# Mutations in a minibinder directed at a Cytophagia IPT/TIG domain-containing protein

A single arginine stands out among the largely nonpolar strand residues of the site examined here. The target was an IPT/TIG domain-containing protein from Cytophagia, possibly one domain of the full protein, and the binder was a 65-residue minibinder. Nothing was measured in the laboratory: all structures and effects on binding were computed.

Target sequence: MTFIIVSLFSSCAEDKDPAVQLPPIISTYEPESAFANESIIIRGENFGTSINDVEVSFFEDEIATVTAITNTSLTVTIPDNAYVGNVSVKVKNLEAEGGEFTVLTICSVYIGDRFAPVPCPRIKPSGSTL

Starting binder sequence: SYYHYKKINPDKLIKLIDKNRDKFKKYGFSDKDIDEIIDDVKEPGEDDSELYYDIYWVMGILPDQ

In the starting model, binder Asp33 formed a salt bridge with that arginine, target Arg114. Binder Phe29, Ile37 and Asp54 gathered around target Ile111, while binder Tyr27 and Trp57 covered the proline-rich stretch that follows the arginine. Each trial introduced one binder mutation into the baseline, meaning the best design up to that point.

## Trial 1. Asp54Met

With Asp54Met present, the binder's predicted hold on the target loosened greatly. Asp54, in helix 3, had packed against target Val109 and Ile111, whereas the variant could not be placed reliably. Methionine would seem to suit such nonpolar neighbours, so the contacts did not explain the loss.

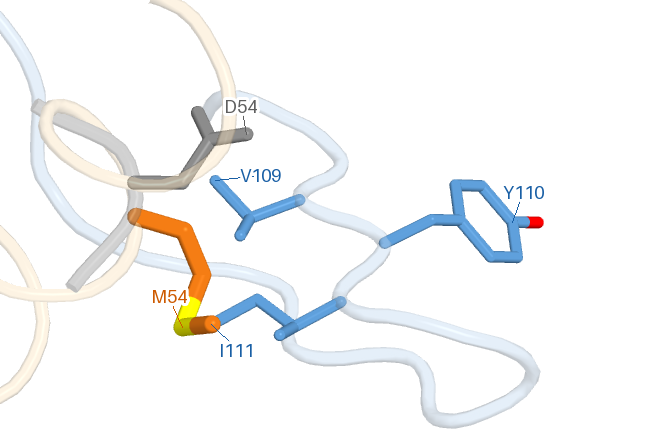
Asp54Met laid onto the baseline pose near target Val109, Tyr110 and Ile111, with the old side chain gray, the new one orange and target residues blue. In every panel, a dashed line is a polar contact in that particular model; a bond that most other predictions lack is treated as absent in the text.

## Trial 2. Phe24Val

The Phe24Val variant was predicted to bind more loosely than the baseline, and its position on the target was uncertain. Phe24, in helix 1, had no consistent target contact. Its ring may instead have supported the binder's own fold, filling space that valine could not.

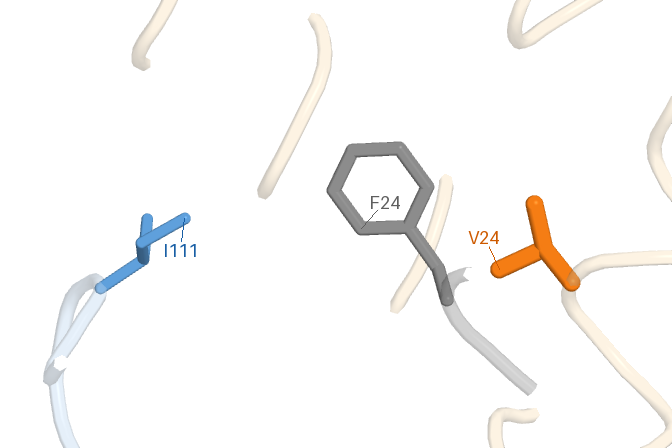
Phe24Val superimposed on the baseline pose, with target Ile111.

## Trial 3. Ile37Tyr

Ile37Tyr was evaluated as strongly detrimental to predicted binding. Ile37, in helix 2, had made an aliphatic contact with target Ile111, and no dependable complex emerged with tyrosine. A large ring bearing a hydroxyl probably fitted poorly in a space suited to isoleucine.

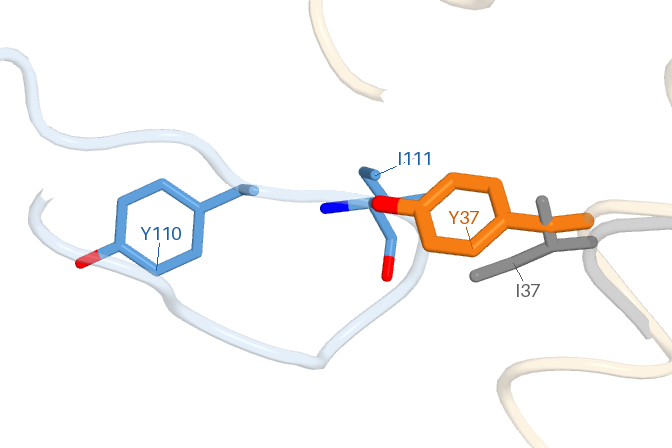
Ile37Tyr overlaid on the baseline pose beside target Tyr110 and Ile111.

## Trial 4. Asp54Gln

Asp54Gln severely undermined the modelled interaction. The aspartate had rested on target Val109 and Ile111, but the longer, neutral glutamine left the binding arrangement unresolved. Polarity alone was evidently insufficient at this position in the starting design.

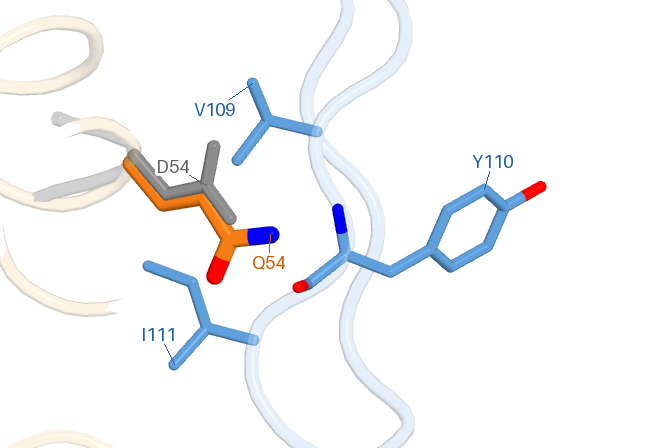
Asp54Gln placed on the baseline pose near target Val109, Tyr110 and Ile111.

## Trial 5. Ile55Phe

Predicted binding by the Ile55Phe variant trailed that of the baseline. Ile55, in helix 3, had only grazed target Ile111, and the variant had no well-defined placement. The bulkier ring may have disturbed packing among the binder's helices.

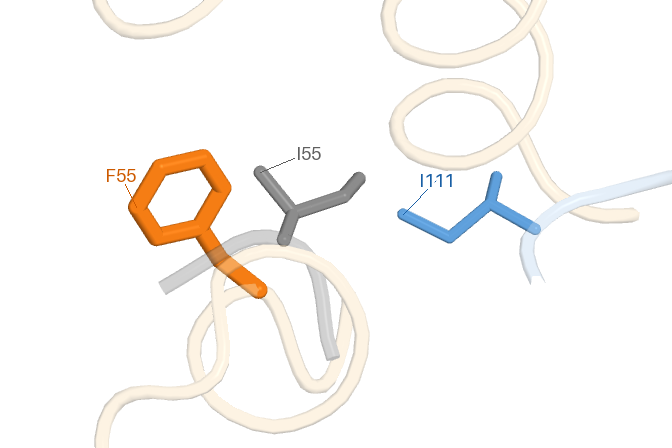
Ile55Phe superimposed on the baseline pose, with target Ile111.

## Trial 6. Tyr27Lys

Computed binding after Tyr27Lys was sharply reduced. Tyr27, in helix 1, had lain across target Ala116, Pro117 and Val118; with lysine, no trustworthy complex was obtained. Aromatic rings pack well against proline, and a flexible, charged chain was probably a poor cover for this nonpolar patch.

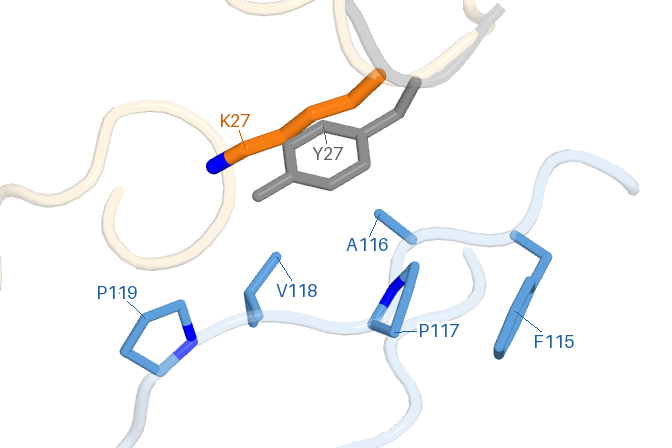
Tyr27Lys overlaid on the baseline pose along target Phe115 to Pro119.

## Trial 7. Pro63Phe

Once Pro63Phe was introduced, the binder's expected grip became much weaker and its placement doubtful. Pro63, in the C-terminal loop, had no persistent target contact. Its rigid backbone may have helped position binder Leu62, which packed against target Leu104.

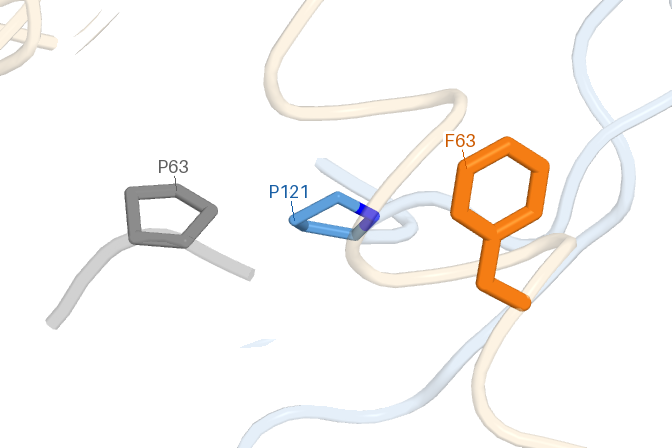
Pro63Phe placed on the baseline pose near target Pro121.

## Trial 8. Asp33Glu

The Asp33Glu variant was predicted to bind more tightly than the baseline. Both acids, at this helix 2 position, packed against target Arg114 and formed a salt bridge with it. Because the contacts were the same, the gain may have come from glutamate's extra methylene, which could let the carboxylate meet the arginine with less strain. Glu33 was carried forward.

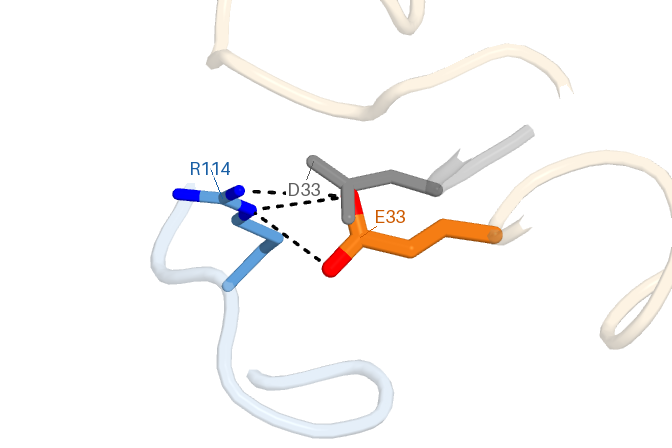
Asp33Glu beside target Arg114.

## Trial 9. Trp57Gln

The model's verdict on Trp57Gln was that it was highly detrimental. Trp57, in helix 3, had spanned target Val118, Cys120 and Pro121, whereas the variant did not settle convincingly on the target. Glutamine presumably could not replace the broad, flat surface that the indole offered these nonpolar residues.

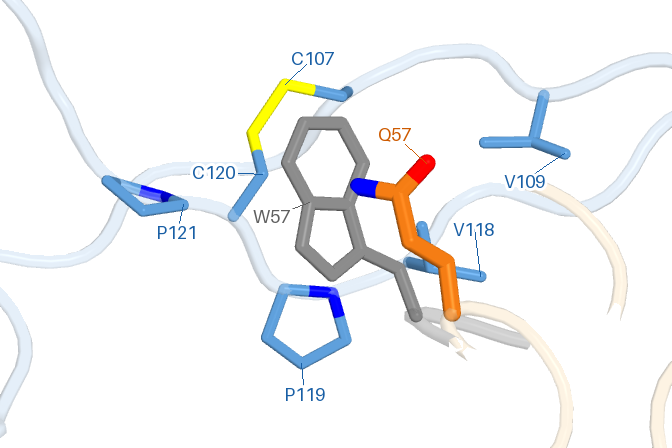
Trp57Gln with target Cys107, Val109 and Val118 to Pro121.

## Trial 10. Phe29Lys

Owing to Phe29Lys, the predicted interaction was badly weakened. Phe29, in the loop between helices 1 and 2, had packed against target Ile111 and Arg114, and its replacement left the binder's position unclear. Lysine removed the ring and would bring a positive charge near the arginine, either of which could have contributed.

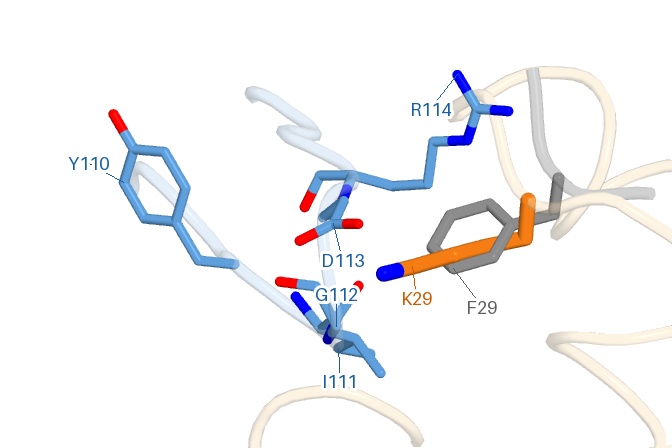
Phe29Lys superimposed on the baseline pose along target Tyr110 to Arg114.

## Trial 11. Ile37Leu

Modelled binding by the Ile37Leu variant fell far short of the baseline, with no reliable arrangement to replace the contact between binder Ile37 and target Ile111. Leucine matches isoleucine in size and hydrophobicity but branches one carbon further out. Together with the tyrosine result, this suggested that the position required a particular shape.

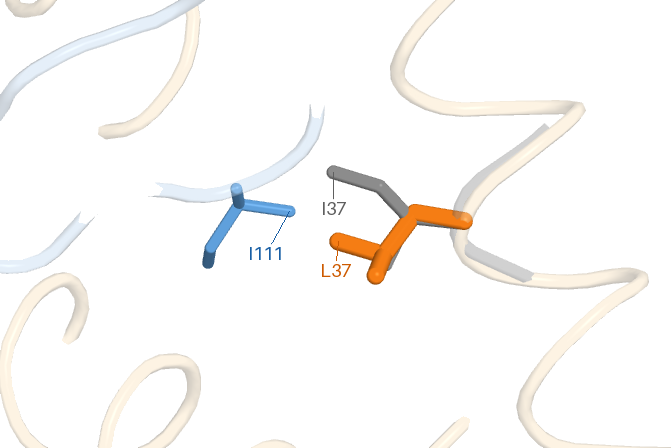
Ile37Leu overlaid on the baseline pose beside target Ile111.

## Trial 12. Tyr2Gln

Predicted binding after Tyr2Gln was improved. Tyr2, near the N-terminus, had packed against Ile123 in a target loop, whereas Gln2 made no lasting target contact. Losing a contact did not account for the gain, although a polar residue may have been more comfortable at this end of the chain. Gln2 joined Glu33 in the baseline.

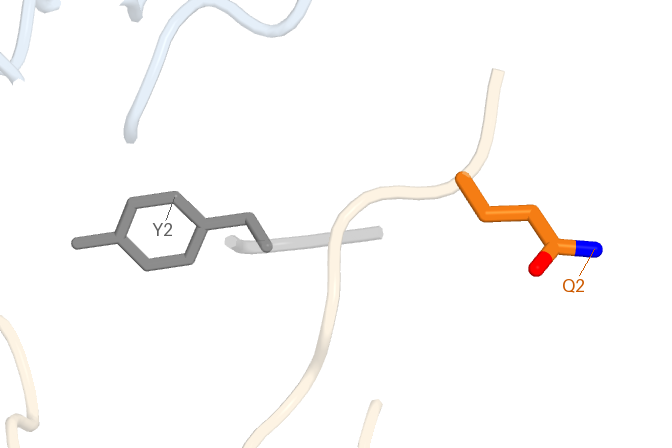
Tyr2Gln with the previous binder laid onto the new pose, where no target residue is close enough to be drawn.

## Trial 13. Phe29Tyr

With Phe29Tyr in place, the computed hold on the target slackened markedly. Phe29 had sat against target Ile111 and Arg114, but the tyrosine variant could not be positioned with confidence. Only a hydroxyl had been added, which suggested little room for extra length or polarity, consistent with the lysine result.

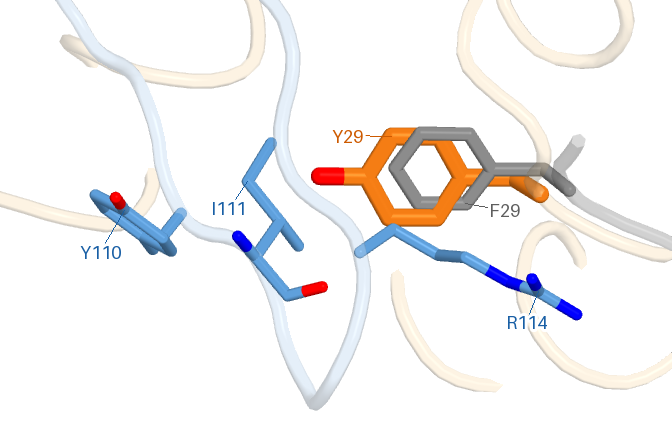
Phe29Tyr placed on the baseline pose near target Tyr110, Ile111 and Arg114.

## Trial 14. Asp54Gln

Asp54Gln, now made alongside Gln2 and Glu33, gave a binder predicted to bind more tightly. In this baseline Asp54 packed against target Val109 but no longer Ile111, and Gln54 kept the Val109 contact. A neutral amide may be easier than a carboxylate to accommodate beside valine. That could not be the whole explanation, since the same mutation was strongly unfavorable in trial 4, so its effect depended on the rest of the binder. Gln54 was retained.

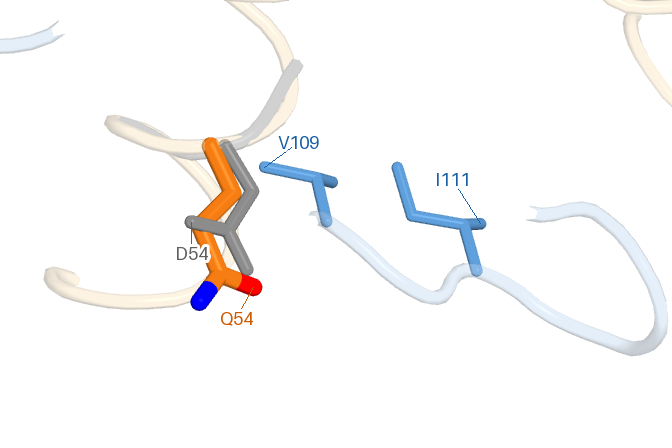
Asp54Gln beside target Val109 and Ile111.

## Trial 15. Phe29Tyr

Evaluated in the baseline containing Gln54, Phe29Tyr was very detrimental to predicted binding. The packing of Phe29 against target Ile111 and Arg114 again gave way to an ill-defined complex. The apparent intolerance of the hydroxyl thus held with either residue at binder position 54.

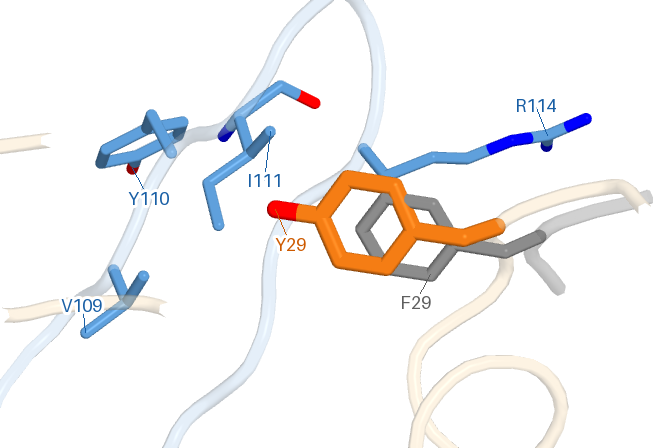
Phe29Tyr superimposed on the baseline pose near target Val109, Tyr110, Ile111 and Arg114.

## Trial 16. Tyr3Ile

Tyr3Ile left the modelled interaction essentially undisturbed. In the binder's N-terminal loop, both tyrosine and isoleucine packed against target Ile123, so this contact appeared to accept either an aromatic or an aliphatic surface. The baseline kept Tyr3.

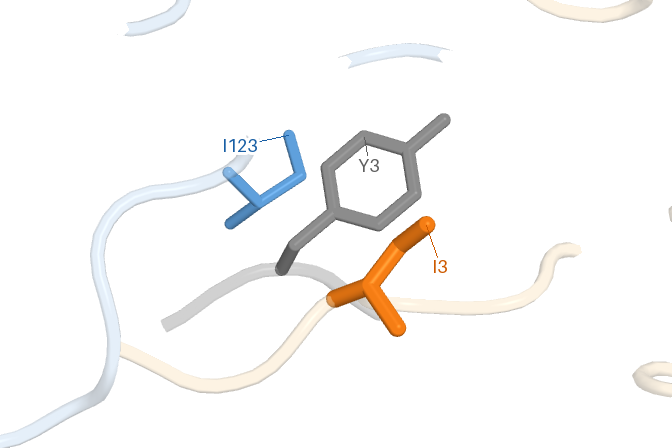
Tyr3Ile beside target Ile123.

## Trial 17. Glu33Asp

Predicted binding by the Glu33Asp variant lagged far behind that of the baseline. Glu33 had packed against target Arg114 and formed a salt bridge with it, whereas the shorter acid yielded no credible placement. Aspartate had made that bridge in the starting design, but both variants that paired it with Gln54, here and in trial 4, fared very poorly. Gln54 therefore probably relied on the longer reach of Glu33.

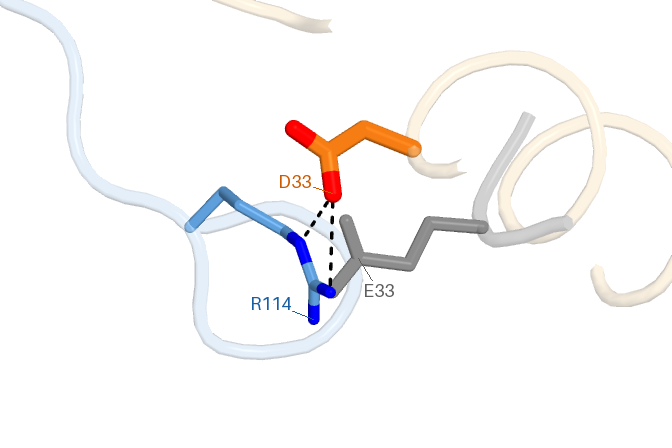
Glu33Asp beside target Arg114.

## Final design

The best design was that of trial 14, carrying Tyr2Gln + Asp33Glu + Asp54Gln. Its predicted binding was far better than that of the starting design, and its interface was modelled with confidence.

Final binder sequence: SQYHYKKINPDKLIKLIDKNRDKFKKYGFSDKEIDEIIDDVKEPGEDDSELYYQIYWVMGILPDQ

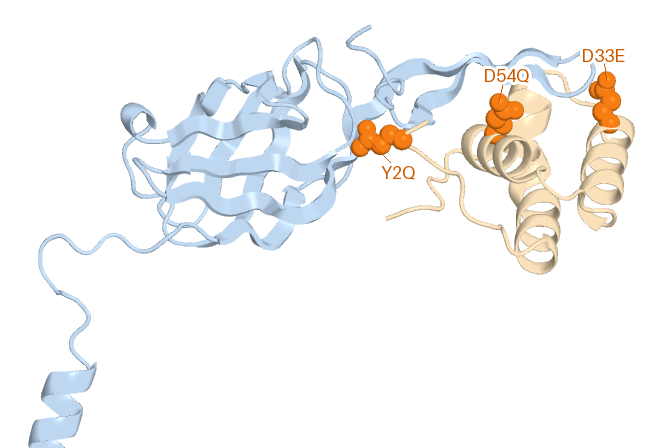
The whole final complex, with the target pale blue, the binder pale orange and the side chains that differ from the start as orange spheres.

## What the predictions favor

At target Arg114, the predictions favor an acid at binder position 33, with glutamate preferred to aspartate. The backbone of binder Gly28 also hydrogen-bonded to this arginine in the final model. Around target Ile111 they favor closely fitted nonpolar side chains: phenylalanine at binder position 29, which also touched Arg114, and isoleucine at 37.

The target stretch from Ala116 to Pro121 appears to want broad aromatic surfaces, supplied by binder Tyr27 and Trp57. Against target Val109, glutamine is favored at binder position 54, but it helped only with Glu33 present. Binder Leu62 covered target Leu104 and Pro121, although it was never varied. Near target Ile123, binder position 3 accepted tyrosine or isoleucine, and position 2 did better as a glutamine that made no steady contact.

The predictions argue against lysine or glutamine in place of the central aromatic rings, against even the conservative Phe29Tyr and Ile37Leu mutations, and against pairing Asp33 with Gln54. Ile37Tyr and Asp54Met were also strongly disfavored, the latter tested only in the starting design. Binder Phe24, Ile55 and Pro63 seem best preserved despite little or no target contact, possibly because they hold the interface residues in place.